The target was the toxin component of a bacterial toxin-antitoxin system.

Target sequence: MEFEFDSNKSAINKTKHGIDFIEAQKLWTDVNRIEISARTEDEARFLVIAKIADKHWSGVITYRNDKIRIISVRRSRNEEVKIYES

Starting nanobody, numbered sequentially rather than by an antibody scheme: QVQLVESGGGLVQAGDSLRVSCAGSGFIFGLFNMGWFRQAPGKEREFVASILYNGSTDYADSVRGRFTISRDNAESMMYLQMNSLKPEDTAVYYCAADLTDDDDVSSPSAWHYWGQGTQVTVSS

Predicted complex (target, then binder):
Amino acid sequence: MEFEFDSNKSAINKTKHGIDFIEAQKLWTDVNRIEISARTEDEARFLVIAKIADKHWSGVITYRNDKIRIISVRRSRNEEVKIYES
Amino acid sequence: QVQLVESGGGLVQAGDSLRVSCAGSGFIFGLFNMGWFRQAPGKEREFVASILYNGSTDYADSVRGRFTISRDNAESMMYLQMNSLKPEDTAVYYCAADLTDDDDVSSPSAWHYWGQGTQVTVSS
């Protein structure tokens, strides 16, 4: 499992949301993670809902050349937590 | 597949009201932030209004008090009620959607999904 991301966006994400895209890779260690597809004609994006410890996080990603490109990560919204726990 | 389809555009007189609609399909509508943009001939696409997943709204100063954005997540619909229309409101109106919270919603680059637009023409 290989990841890629924009390092400037990762630093901004850390400031805004308290997690950078290196730490966010831990979402893929959650075997209960949920991935919701939002396909387009051009580029599919996915919402990944997972836990790190006792906190729920939601990451927006795309797949590029067999790599996971992390676009943004934030604390999960209540509706996203409900999807994860259902 | 994510699709956004606008409708309800038309030709109206200055001072009239018009409601444009955006139908969403291929995604869980309630998880998305939604917005309206518009583009007049020869101009850049400009922000009109946004309504976030939690119901919070924002408006461009040029439409504040005249336009009202709303959403119906159960029907996967977003609306823009346009009152007191002016010739300056003439444009193609675009529906937009996105999952990301980080960017300035007034920027078109904050929005990943777009409809094809509906024409609104306001004659004097």
């Amino acid at each position: 499992m290989e990841f890629e991301f924009d390092s400037n966006k990762s630093a901004i994400n850390k400031t805004k949301h308290g997690i950078d895209f290196i730490e966010a890779q831990k979402l893929w260690t959650d075997v209960n993670r949920i991935e919701i597809s939002a396909r387009t004609e051009d580029e599919a994006r996915f919402l990944v809902i997972a836990k790190i410890a006792d906190k729920h996080w939601s990451g927006v990603i795309t797949y590029r050349n067999d790599k996971i490109r992390i676009i943004s990560v934030r604390r999960s919204r209540n509706e996203e937590v409900k999807i994860y726990e259902s | 597949q994510v699709q956004l389809v606008e409708s309800g555009g038309g030709l109206v007189q200055a001072g009239d009201s018009l409601r444009v609609s955006c139908a969403g399909s291929g995604f869980i509508f309630g998880l998305f932030n939604m917005g309206w943009f518009r583009q007049a001939p020869g101009k850049e696409r400009e922000f009109v209004a946004s309504i976030l997943y939690n119901g919070s709204t924002d408006y461009a100063d040029s439409v504040r008090g005249r336009f009202t954005i709303s959403r119906d997540n159960a029907e996967s619909m977003m609306y823009l009620q346009m009152n007191s229309l002016k010739p300056e409101d003439t444009a193609v109106y675009y529906c937009a959607a996105d999952l990301t919270d980080d960017d300035d919603v007034s920027s078109p680059s904050a929005w990943h999904y777009w409809g094809q637009g509906t024409q609104v023409t306001v004659s004097s």

Every structure and binding effect here was computed, not measured.

When Y113A was introduced into CDR3, predicted binding improved. The starting nanobody had no reliable placement on the target, whereas this mutant settled with Ala113 just brushing the target's Thr40. So faint a contact hardly explained the gain. This mutant became the parent, the design on which further mutations were made.

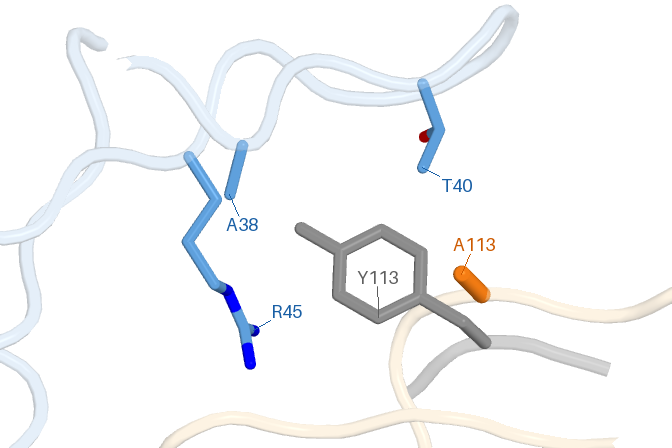
Y113A with target Ala38, Thr40 and Arg45 (old side chain gray, new one orange, target residues blue). Only one of the repeated predictions is pictured each time, with dashes for its possible hydrogen bonds; a bond that most other predictions lack is treated as absent in the text.

With F32L and N33A in CDR1 plus Y53W in CDR2, the complex was predicted to form far less readily. In the parent, Phe32 rested on target Ala38, Asn33 grazed target Arg77, and Tyr53 lay against that same arginine. The mutant could not be placed reliably, and the blame could not be pinned on any one mutation.

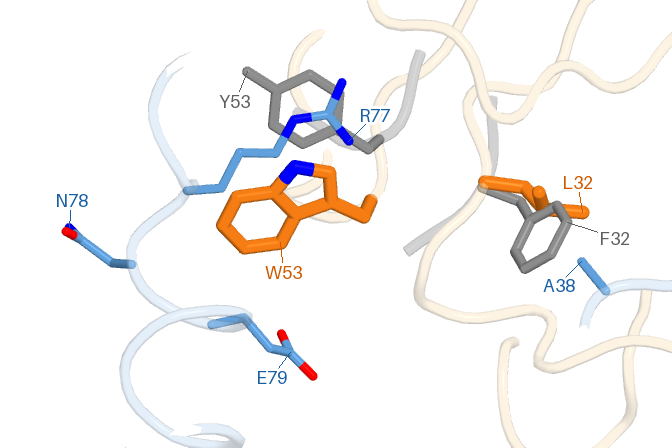
Y53W and F32L with target Ala38, Arg77, Asn78 and Glu79.

Next came H112A in CDR3, and the prediction was much weaker binding. His112 had hydrogen-bonded to the target's Ala38 backbone and Glu43 while packing against Thr40, Glu43 and Arg45. With alanine, no dependable pose emerged. A methyl group offers neither the ring's surface nor its polar nitrogens, which probably helped anchor the loop.

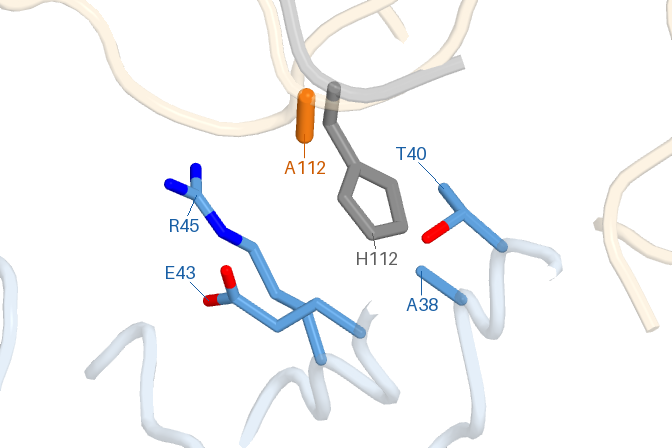
H112A with target Ala38, Thr40, Glu43 and Arg45.

Putting D102S into CDR3 left predicted binding essentially unchanged. Asp102 had made a salt bridge to target Lys16 and a hydrogen bond to target His17, while serine kept no lasting contact. The binder's neighboring Asp103 switched from target Lys9 to Lys16, which may have compensated. The parent kept Asp102.

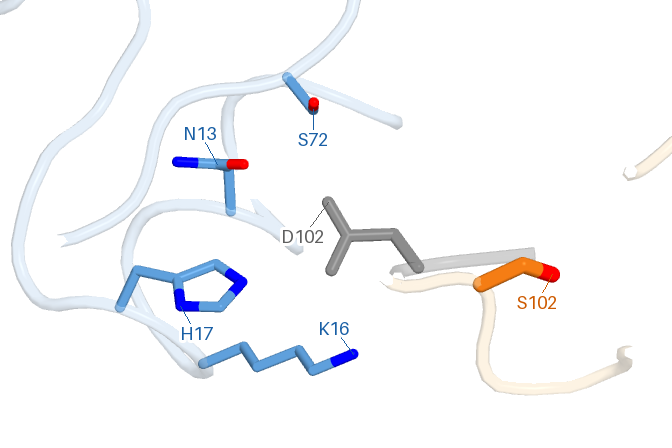
D102S with target Asn13, Lys16, His17 and Ser72.

With D101T, one position earlier, the complex was expected to form less readily. Asp101 had formed salt bridges with target Arg74 and Arg77, and its backbone had hydrogen-bonded to target Lys16. The threonine mutant had no trustworthy pose, suggesting that a neutral hydroxyl could not replace a carboxylate beside those arginines.

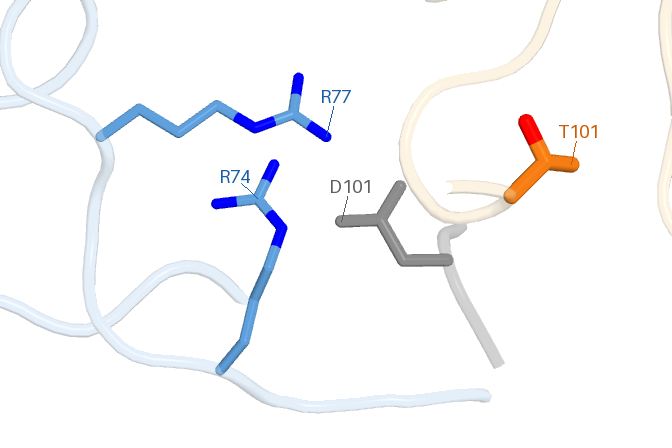
D101T with target Arg74 and Arg77.

For G30V in CDR1, the predicted call was stronger binding. Glycine had made no lasting contact, but valine packed against target Glu79. In CDR3, Leu99 gained a backbone hydrogen bond to target Arg74 and Asp101 packed against it, although Asp103 lost its bridge to target Lys9. Valine probably helped by adding surface, and perhaps by stiffening the loop. This became the new parent.

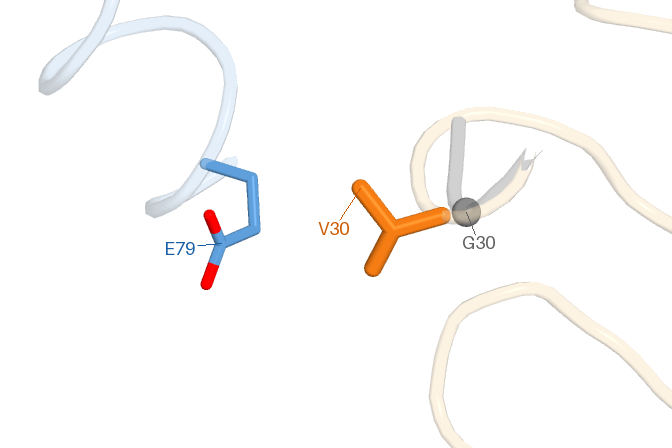
G30V with target Glu79.

When D101Y went into that parent, modelled binding weakened. Tyrosine packed against target Arg74 and Arg77 and hydrogen-bonded to Arg74, but aspartate's salt bridges were gone. The binder's Leu99 picked up contact with target Ala38 and lost its backbone bond to Arg74. Aromatic rings often pair well with arginine, yet here charge seemed to matter more.

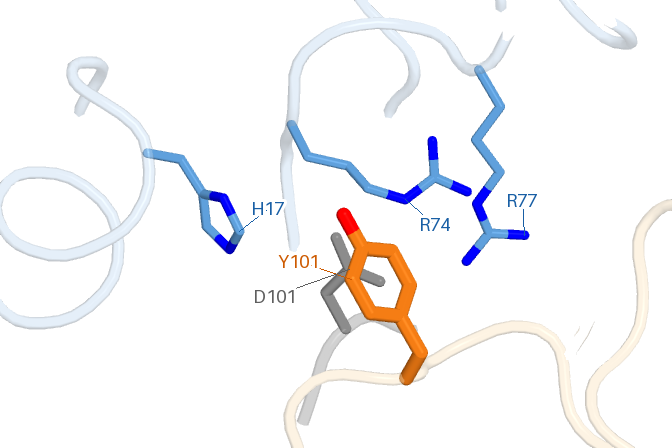
D101Y with target His17, Arg74 and Arg77.

With L31Y in CDR1, the complex was predicted to form much less readily. Leu31 had nestled against target Glu79 and Ile83, with its backbone hydrogen-bonded to target Arg77. The mutant found no convincing placement. Tyrosine's long, rigid ring and polar tip may have fitted poorly where a branched aliphatic side chain had sat.

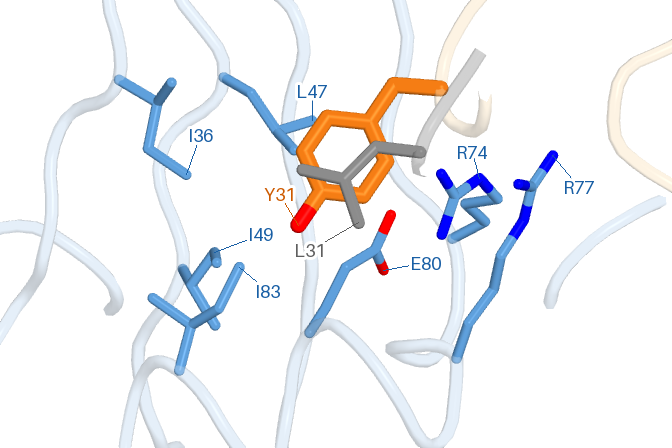
L31Y with target Ile36, Leu47, Ile49, Arg74, Arg77, Glu80 and Ile83.

For D101S, the computed verdict was reduced binding. In place of aspartate's salt bridges, serine only skimmed the target's His17, Arg74 and Arg77, and the binder's Thr100 came off target Val60. Small, branched and aromatic replacements had now all fallen short, pointing to their shared lack of negative charge.

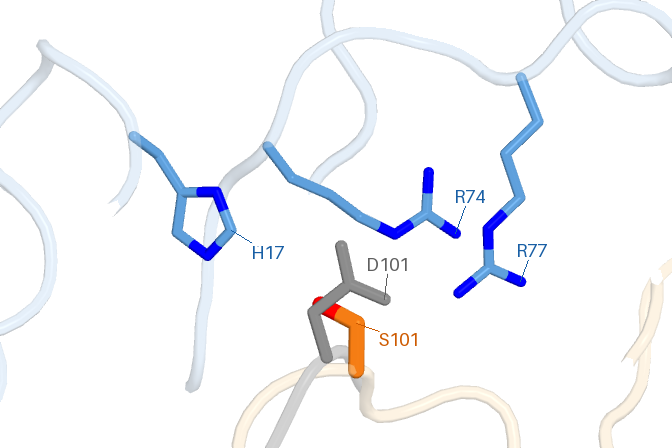
D101S with target His17, Arg74 and Arg77.

Introducing L99F into CDR3 weakened predicted binding. Phenylalanine kept leucine's backbone hydrogen bond to target Arg74 and added packing against the target's Ala38, Leu47 and Val60. The binder's Asp102 also settled against target His17, but His112 lost its bond to the target's Ala38 backbone. The bulkier ring may have shifted the loop, though the contacts did not clearly account for the result.

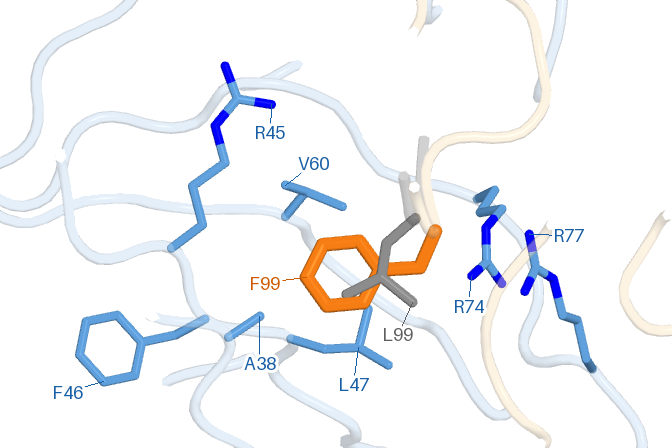
L99F with target Ala38, Arg45, Phe46, Leu47, Val60, Arg74 and Arg77.

With H112R, the complex was expected to form less readily. Arginine made a salt bridge to target Glu43, but brought its positive charge up against target Arg45 and gave up histidine's hydrogen bonds to Arg45 and the Ala38 backbone. The binder's Asp102 gained a backbone bond to target Lys16, while Leu99, Thr100 and Asp101 lost contacts with target Arg74 or Val60. A compact, mostly neutral ring apparently suited this mixed-charge patch better.

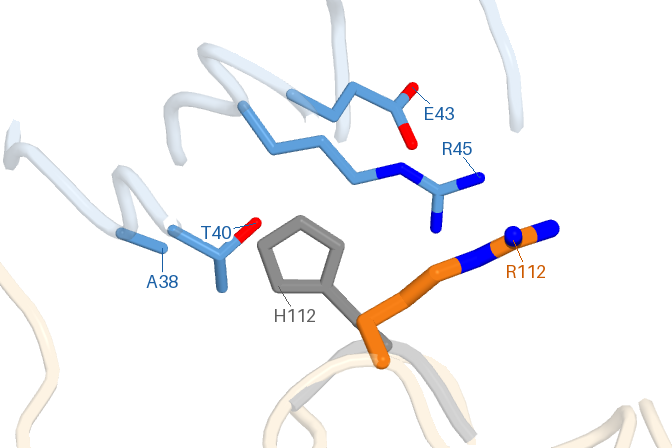
H112R with target Ala38, Thr40, Glu43 and Arg45.

The predicted call on Y53E in CDR2 was weaker binding. Glutamate packed on target Arg77, as tyrosine had, and added a salt bridge, while the binder's Leu99 lost its backbone bond to target Arg74. Since Asp101 already paired with Arg77, another carboxylate may have been worth less than a flat ring.

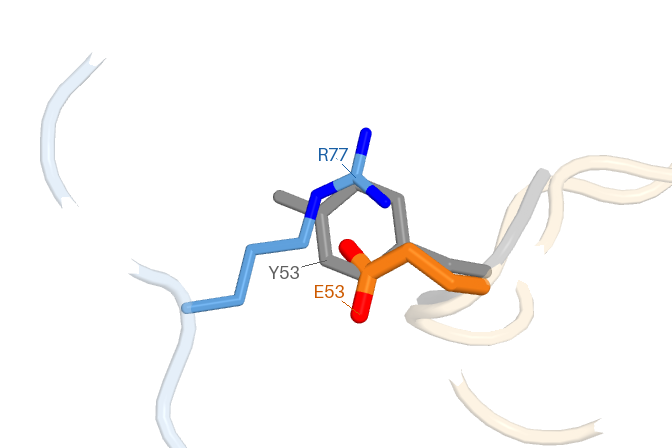
Y53E with target Arg77.

When I28V in CDR1, D58S in CDR2 and A113Y in CDR3 were introduced together, predicted binding improved greatly. Val28 packed on target Ile36 just as isoleucine had, and position 58 made no lasting contact either way. Where alanine had only brushed target Thr40, the restored Tyr113 packed on Thr40 and Ala38 and hydrogen-bonded to the Ala38 backbone. The binder's His112 lost its own bond to that backbone, and Asp101 lost its bridge to target Arg74.

Tyr113 showed the most visible change, but no mutation could be credited alone, especially as removing this tyrosine had helped at the start. Its value may have depended on the rest of the binder. All three mutations were carried forward.

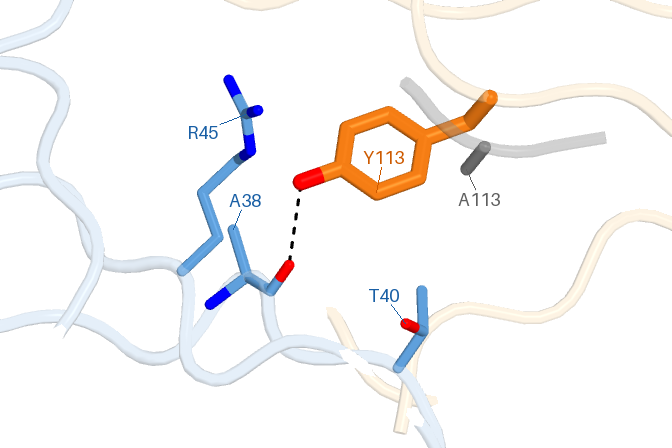
A113Y with target Ala38, Thr40 and Arg45.

With F32H in CDR1 of this new parent, the complex was predicted to form far less readily. Phe32 had only grazed target Ala38, and histidine made no sustained contact. The binder's Gln1 let go of target Thr40 and Glu41, although Val2 gained packing on target Arg39 and Asp101 regained its bridge to target Arg74. Phenylalanine's light touch did not explain so large a drop, so it may have been supporting the binder's own loops.

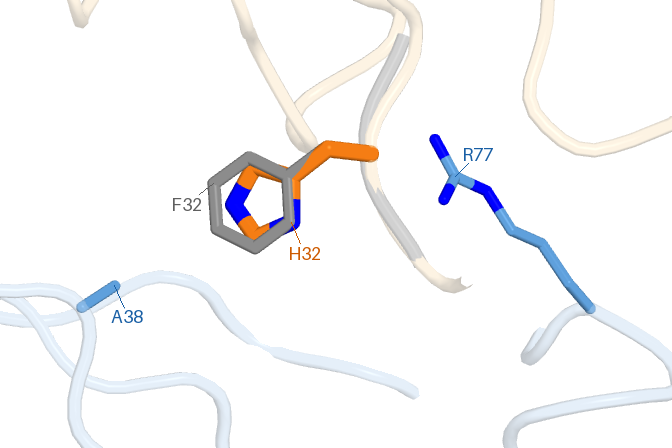
F32H with target Ala38 and Arg77.

For L31E, Y53K and D101N together, one in each CDR, the prediction was sharply reduced binding. All three original residues had engaged target Arg77, with Leu31 also packed on the target's Glu79, Glu80 and Ile83. No reliable pose remained. Each mutation was a plausible culprit: Glu31 would face acidic residues, Lys53 would face an arginine, and Asn101 could not make a salt bridge.

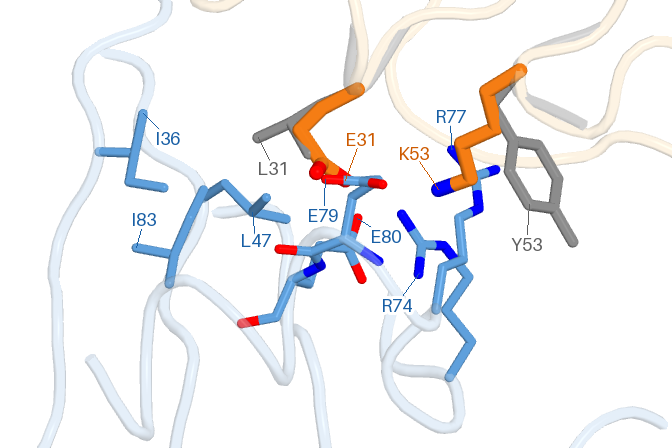
L31E and Y53K, laid onto the parent's pose, with target Ile36, Leu47, Arg74, Arg77, Glu79, Glu80 and Ile83.

When F27Y and V28I in CDR1 were combined with D101V, modelled binding became much weaker. In the parent, Phe27 lightly touched target Ser37, Val28 sat on target Ile36, and Asp101 bonded to target Lys16 and Arg77. The mutant could not be positioned with any certainty. Losing Asp101's charge fitted the earlier pattern, but the CDR1 mutations may also have contributed.

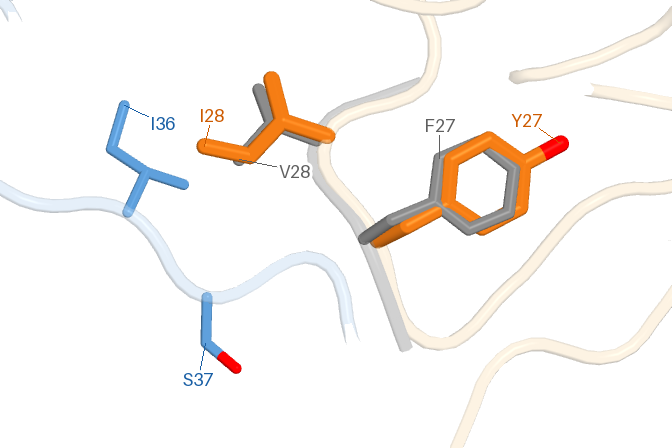
V28I and F27Y with target Ile36 and Ser37.

The best design overall came from the I28V, D58S and A113Y step. It differed from the start by I28V, G30V and D58S, and had a confidently modelled interface and far better predicted binding.

Final sequence: QVQLVESGGGLVQAGDSLRVSCAGSGFVFVLFNMGWFRQAPGKEREFVASILYNGSTSYADSVRGRFTISRDNAESMMYLQMNSLKPEDTAVYYCAADLTDDDDVSSPSAWHYWGQGTQVTVSS

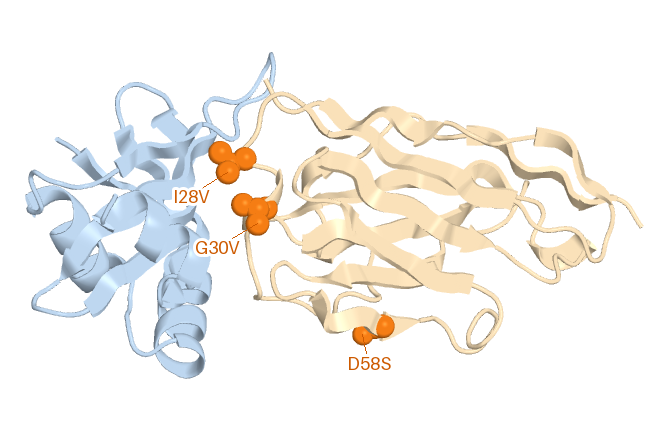
The final complex, target pale blue and binder pale orange, with side chains that differ from the start as orange spheres.

Overall, the predictions favored a binder gathered around the target's Arg77, with an acidic side chain at 101, tyrosine at 53, and backbone hydrogen bonds from Leu31 and Leu99. In CDR1 they favored modest aliphatic residues: Val28 on target Ile36, Val30 on target Glu79, and Leu31 against target Glu79, Glu80 and Ile83, with phenylalanine retained at 32. The target's stretch from Ala38 to Arg45 was best served by the hydrogen-bonding rings of His112 and Tyr113, alongside the binder's N-terminal Gln1 and Val2. Position 102 tolerated serine.

The predictions disfavored neutral residues at 101, aromatic bulk at 31 or 99, histidine at 32, glutamate at 53, and alanine or arginine at 112. A new salt bridge or extra packing did not tend to pay when it came at the cost of existing backbone hydrogen bonds.